Side-chain substitutions in a minibinder against a Flavobacterium phosphopantetheine-binding protein

The starting design is a 71-residue minibinder that lays two helices against a phosphopantetheine-binding protein from Flavobacterium. All structures and binding effects described here are computed, not measured.

Target: LPLTSNGKVDRKALPDPDSSDLSTKEYVAPRTETEHQLVQIWENLLGVEKVGVHDNFFELGGHSLLATRLVSMIRKGLSIEISIREVFEYTTIEQQASLVDFFELDFDEDEEEYNESIKL

Starting design: NSLKIKEKIIEIIFKLAKRGARRLLRKIRKKLEKLFPDPELVEIIIREIRNIIYRIVFRYVQKIKKIILNQ

A model of the two together, with the target as the first chain:
């Protein structure tokens, strides 16, 4: 019996209390389309599942060669050229998604400025 | 609360920085068009300048974000 044959079986059936008390990272799911796309890219590249947007690429097993492949996958999948240096600087999906979104066109603010100059 | 206010300020800074960068790029494009009659060459040059400017601006916005969030 799991309960009586071995005290370890009882403890295996329960969460490790030290692990539950000392959670080092909280999973945060992707919140934007860009973050969803980056999660897919990272999971495929790193061979891991359930990548959170605050997870560090290099703590999940990333390294220089994989960073080069990540740059290529982002260029192909998101049409944005980022550098390997930027992967080392922006190590999370949240940061990389922000960079991708910063490069996207935003046409409405230019038209607002033009319209204000006319109204004077 | 305080965190929501900080996030709104960061969003405003992000938008203002991008707007300023786009205005600068428009001015640079107009000068390039006067210097180079080939529009394909102007597009190549402005794309490279945009990439440089956007990366610089984004880097400083991220530094300001870290300061605001006390990281």
């Amino acid at each position: 019996l799991p309960l009586t044959s071995n005290g370890k079986v009882d403890r295996k059936a329960l969460p490790d209390p030290d692990s539950s008390d000392l959670s080092t990272k909280e999973y945060v799911a992707p919140r934007t389309e860009t973050e969803h796309q980056l999660v897919q890219i990272w999971e495929n590249l790193l061979g891991v599942e359930k990548v959170g947007v605050h997870d560090n690429f290099f703590e999940l097993g990333g390294h220089s060669l994989l960073a080069t492949r990540l740059v290529s996958m982002i260029r192909k999948g998101l049409s944005i050229e980022i550098s390997i240096r930027e992967v080392f600087e922006y190590t999370t999906i949240e940061q990389q998604a922000s960079l991708v979104d910063f490069f996207e066109l935003d046409f409405d603010e230019d038209e607002e400025e033009y319209n204000e100059s006319i109204k004077l | 609360n305080s965190l929501k206010i900080k996030e709104k300020i960061i969003e405003i800074i992000f938008k203002l920085a991008k707007r300023g960068a786009r205005r600068l790029l428009r001015k640079i494009r107009k000068k390039l068009e006067k210097l180079f009659p080939d529009p394909e060459l102007v597009e190549i040059i402005i794309r490279e300048i945009r990439n440089i400017i956007y990366r610089i601006v984004f880097r400083y916005v991220q530094k300001i974000k870290k300061i605001i969030l006390n990281q």

The binder's Phe14, Lys18, Tyr54, Val57 and Phe58 gather around target Phe102. Nearby, its Arg22, Arg23, Arg26, Arg55, Arg59 and Lys65 form salt bridges with acidic target residues. Each candidate is made from, and compared with, the best design so far, called the parent sequence.

Changing arginine 23 to asparagine, asparagine 51 to tryptophan and phenylalanine 58 to isoleucine is predicted to strongly disfavor binding. In the parent, the Phe58 ring rests against target Tyr90, Ser98, Leu99 and Phe102, a patch that the smaller, branched isoleucine may cover poorly. The candidate cannot be placed reliably, so the cause is uncertain.

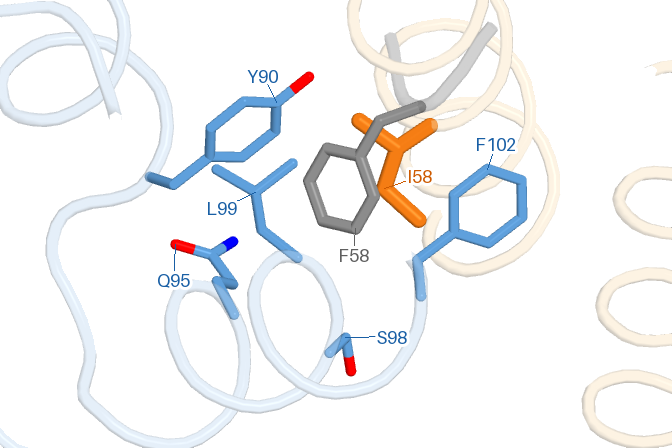
Phenylalanine 58 to isoleucine, with the old side chain gray, the new one orange, and target residues including Tyr90 and Phe102 blue. These views use one predicted model apiece and draw its polar contacts as dashes; the description keeps to bonds found in a majority of the models.

Substituting arginine 22 to methionine, arginine 55 to alanine, phenylalanine 58 to methionine and lysine 65 to arginine is expected to yield a much looser binder. No dependable complex emerges. Methionine cannot keep Arg22's salt bridge to target Asp110, nor alanine Arg55's bridge to target Glu86 and hydrogen bond to the Glu81 backbone.

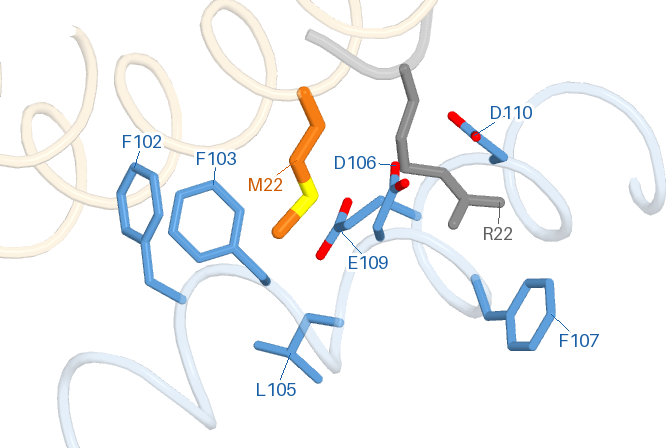
Arginine 22 to methionine, near target Asp106 and Asp110.

The candidate with lysine 15 to leucine, arginine 22 to proline, tyrosine 54 to phenylalanine and arginine 59 to tyrosine is a predicted regression. The binder shifts, and Pro22 and Phe54 meet target Phe107, but salt bridges to target Glu89, Asp110 and Glu113 are lost, as is Lys18's hold on target Phe102. Proline may also distort the first helix.

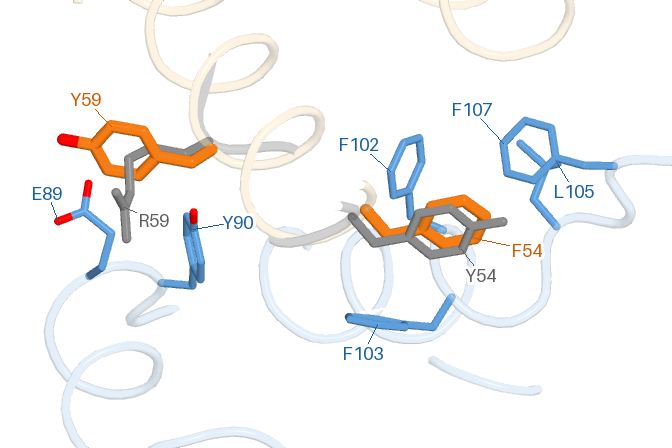
Tyrosine 54 to phenylalanine and arginine 59 to tyrosine, with target Glu89, Tyr90, Phe103 and Phe107.

Once arginine 23 to tyrosine, arginine 26 to phenylalanine, asparagine 51 to phenylalanine and arginine 59 to glutamate are introduced, the modelled interaction weakens sharply. The new rings find little to lean on, and bridges to target Glu113, Glu89 and Glu94 disappear. Glu59 probably suffers repulsion from this acidic surface.

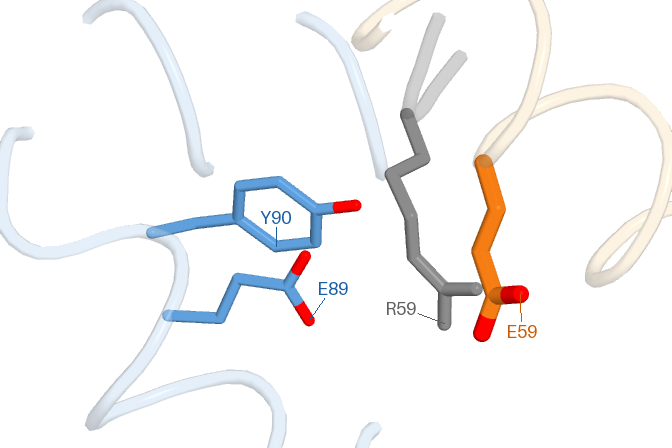
Arginine 59 to glutamate, beside target Glu89 and Tyr90.

With arginine 22 to histidine, arginine 26 to phenylalanine and valine 57 to glutamine, the binder is predicted to bind far more loosely. Its placement is unresolved. Plausible costs are the removal of partners for target Asp110 and Glu113, and a polar amide where valine met target Phe102.

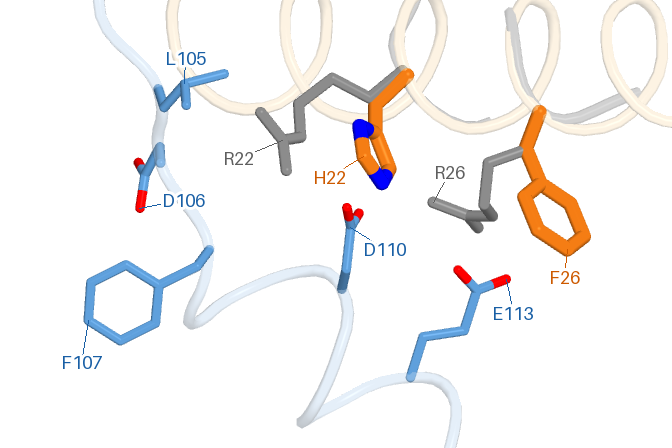
Arginine 22 to histidine and arginine 26 to phenylalanine, overlaid on the parent's pose near target Asp110 and Glu113.

Changing phenylalanine 14 to leucine, lysine 15 to leucine, tyrosine 54 to histidine and arginine 55 to alanine heavily disfavors computed binding. The parent's Phe14 and Tyr54 both cover target Phe102, and Tyr54 and Arg55 cover target Phe103. Smaller side chains may leave those rings exposed, though there is no trustworthy structure to check.

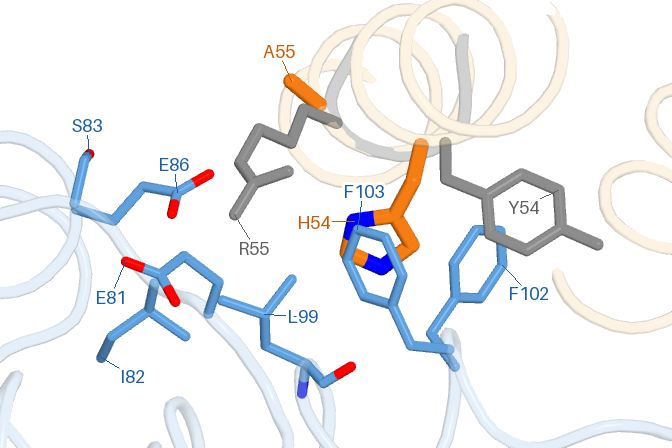
Tyrosine 54 to histidine and arginine 55 to alanine, overlaid on the parent's pose near target Glu86, Phe102 and Phe103.

Applying arginine 22 to asparagine, tyrosine 54 to valine, phenylalanine 58 to proline and lysine 65 to arginine yields a much looser predicted binder. It finds no clear position. Two rings that met target Phe102 are gone, and proline, which cannot donate a backbone hydrogen bond, likely disrupts the second helix.

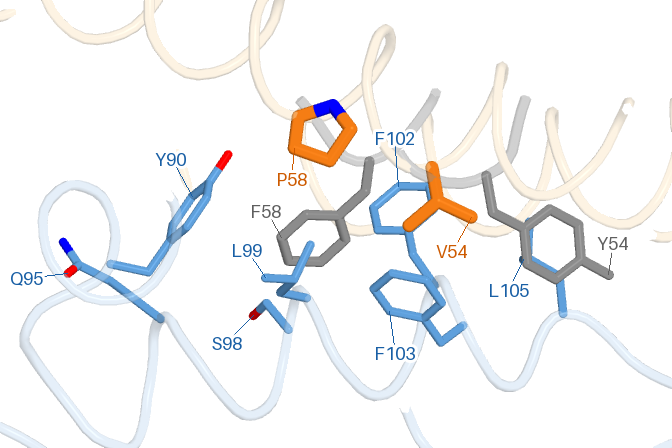
Phenylalanine 58 to proline and tyrosine 54 to valine, with target Tyr90, Phe102 and Phe103.

The candidate with arginine 50 to lysine, valine 57 to alanine and glutamine 62 to methionine is a predicted improvement. Met62 keeps glutamine's contact with target Tyr90 and also reaches Gln95, while Lys50 only grazes target Phe103. Ala57 still touches target Phe102, and its small size may let the first helix settle closer: binder Ala17 now meets that ring, and Phe14 meets target Ser98. Binder Lys18 moves its hydrogen bond from the target backbone at Phe102 to Asp101. No single substitution can take the credit, and all three enter the parent sequence.

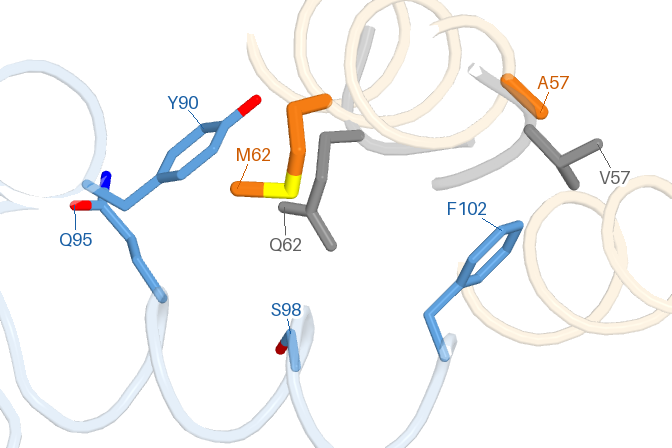
Glutamine 62 to methionine and valine 57 to alanine, with target Tyr90, Gln95 and Phe102.

Once phenylalanine 14 to valine, lysine 18 to phenylalanine, arginine 22 to lysine and arginine 23 to lysine are introduced, the computed interaction weakens greatly. The binder moves, bringing Phe18 and Lys22 onto target Phe107. This apparently cannot repay the lost hydrogen bond to target Asp101, packing against Ser98 and salt bridge to Glu94.

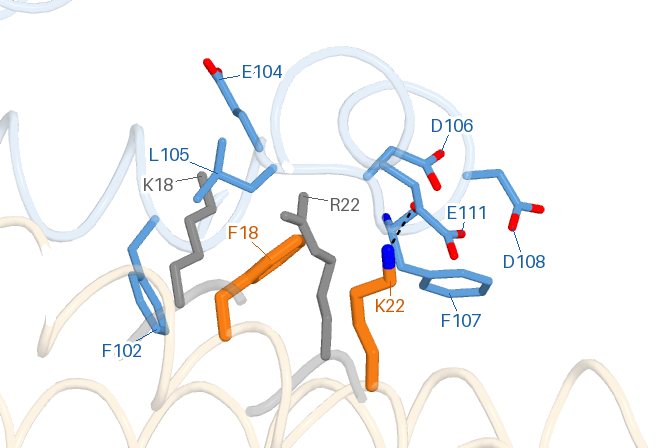
Lysine 18 to phenylalanine and arginine 22 to lysine, near target Leu105, Asp106 and Phe107.

With phenylalanine 14 to glutamate, arginine 19 to lysine, arginine 23 to phenylalanine and arginine 55 to glutamine, the binder is expected to bind much more loosely. No convincing arrangement is found. Arg19 and Arg23 have no lasting target contact in the parent, so suspicion falls on the charge replacing a ring beside target Phe102, and on neutral glutamine's inability to form a salt bridge with target Glu86.

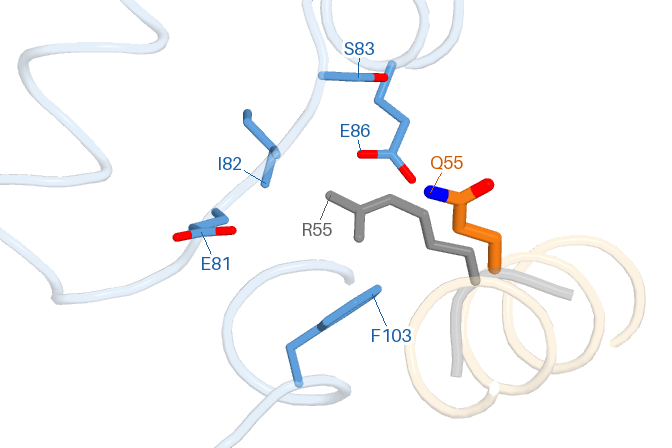
Arginine 55 to glutamine, with target Glu81, Glu86 and Phe103.

Changing lysine 18 to arginine, arginine 22 to asparagine and arginine 59 to glutamine has a roughly neutral influence on predicted binding. In a shifted pose, Arg18 hydrogen-bonds to the backbone of target Phe102 and pairs with target Asp110, which Asn22 also reaches. These gains may offset the lost bridge from position 59 to target Glu89. The parent sequence is kept.

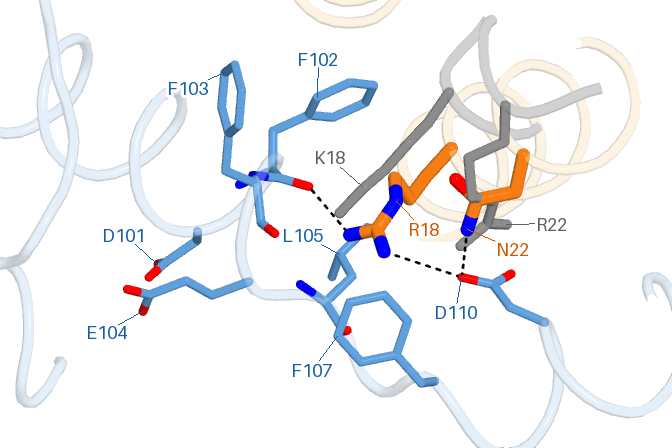
Lysine 18 to arginine and arginine 22 to asparagine, with target Phe102, Leu105 and Asp110.

Substituting phenylalanine 14 to leucine, arginine 19 to glutamate and phenylalanine 58 to glutamate is computed to yield a far looser binder. The complex is too uncertain to read, but burying a carboxylate among target Tyr90, Leu99 and Phe102 would strip it of water without offering an opposite charge.

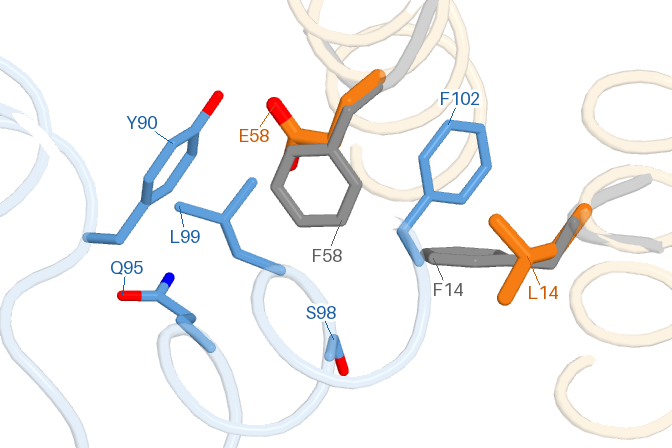
Phenylalanine 58 to glutamate and phenylalanine 14 to leucine, overlaid on the parent's pose near target Tyr90, Leu99 and Phe102.

The candidate with alanine 17 to serine, lysine 18 to serine, arginine 19 to proline and lysine 65 to glutamate is a large predicted regression. Without a reliable pose, several explanations remain: serine is probably too short to replace Lys18's bond to target Asp101, proline may break the helix, and Glu65 may repel target Glu94.

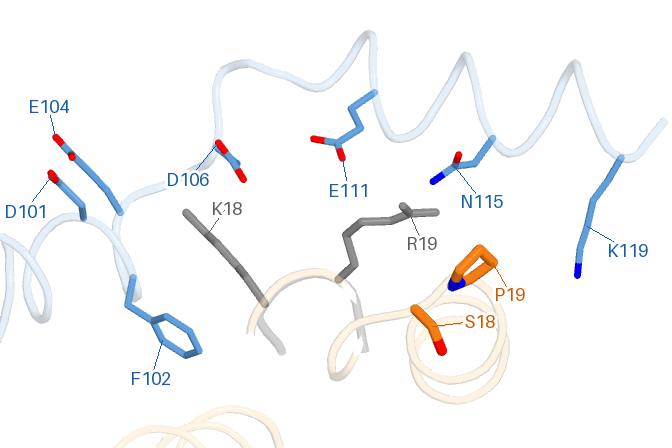
Lysine 18 to serine and arginine 19 to proline, overlaid on the parent's pose near target Asp101 and Phe102.

Once lysine 30 to arginine, asparagine 51 to serine, tyrosine 54 to phenylalanine and isoleucine 64 to leucine are introduced, the modelled interaction strengthens. The contacts do not explain why. Phe54 lies against target Phe102 and Phe103 as tyrosine did, Ser51 merely brushes the latter, and Arg30 and Leu64 make no consistent target contact. All four substitutions join the parent sequence. Phe54 also appeared in an earlier losing candidate, a reminder that a group's outcome is no verdict on each member.

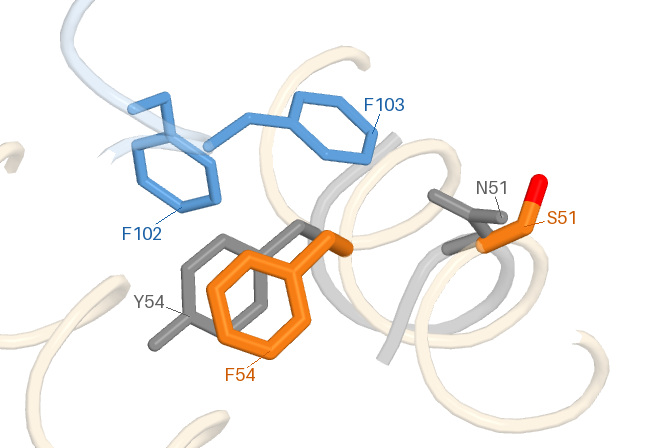
Tyrosine 54 to phenylalanine and asparagine 51 to serine, beside target Phe102 and Phe103.

With isoleucine 12 to alanine, alanine 17 to arginine, arginine 22 to lysine and alanine 57 to arginine, the binder is predicted to bind far more loosely. The parent's Ala17 and Ala57 both touch target Phe102, and long arginines probably crowd that space. The binder repositions and gains a bridge from Arg29 to target Asp106, but its Phe14 and Lys18 come away from target Phe102.

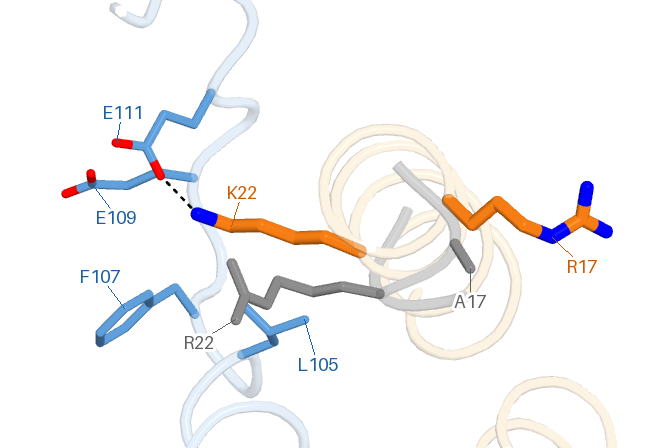
Arginine 22 to lysine and alanine 17 to arginine, with the parent overlaid on the new pose near target Leu105 and Phe107.

Changing lysine 18 to histidine, phenylalanine 58 to methionine, arginine 59 to glutamate and lysine 65 to arginine strongly disfavors predicted binding. In the displaced binder, Met58 touches target Tyr90 and Gln95 but misses Ser98, Leu99 and Phe102, suggesting that a flexible chain replaces the broad ring poorly. Hydrogen bonds to the target backbone at Asp101 and Glu104 also vanish, along with the bridge to Glu89.

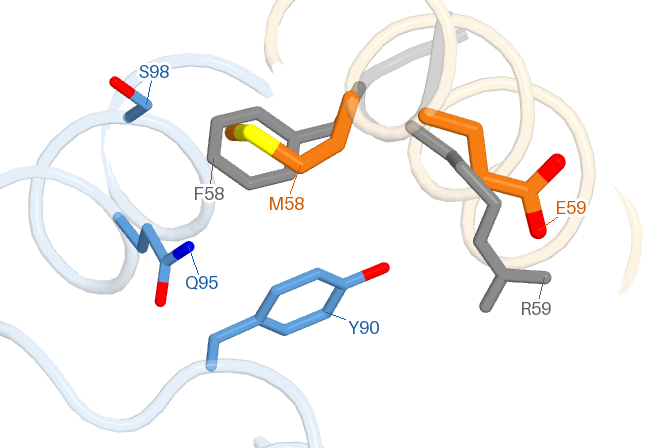
Phenylalanine 58 to methionine and arginine 59 to glutamate, with the parent overlaid on the new pose near target Tyr90, Gln95 and Ser98.

The best design overall is: NSLKIKEKIIEIIFKLAKRGARRLLRKIRRKLEKLFPDPELVEIIIREIKSIIFRIAFRYVMKLKKIILNQ

It differs from the start by Arg30, Lys50, Ser51, Phe54, Ala57, Met62 and Leu64, and is predicted to bind far better.

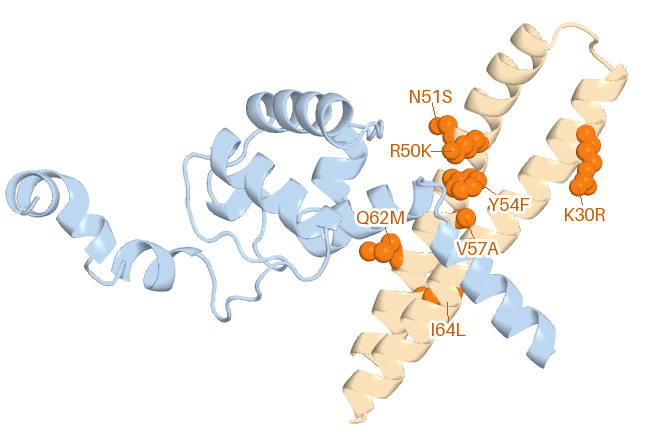
The final complex, with the target pale blue, the binder pale orange and the substituted side chains as orange spheres.

The predictions favor a binder that encloses target Phe102 with aromatic rings at positions 14, 54 and 58 and small alanines at 17 and 57, with Met62 extending the packing across target Tyr90 and Gln95. Around this core, they favor a long basic side chain at 18 to hydrogen-bond to the target backbone, and Arg55 to engage target Glu81 and Glu86. Binder Arg59 pairs with target Glu89, though glutamine is tolerated alongside other changes. Because substitutions always come in groups, each preference is an inference. The predictions disfavor candidates that remove the core rings or Arg55, crowd positions 17 and 57, put glutamate at 59 or 65, or place proline in either contacting helix.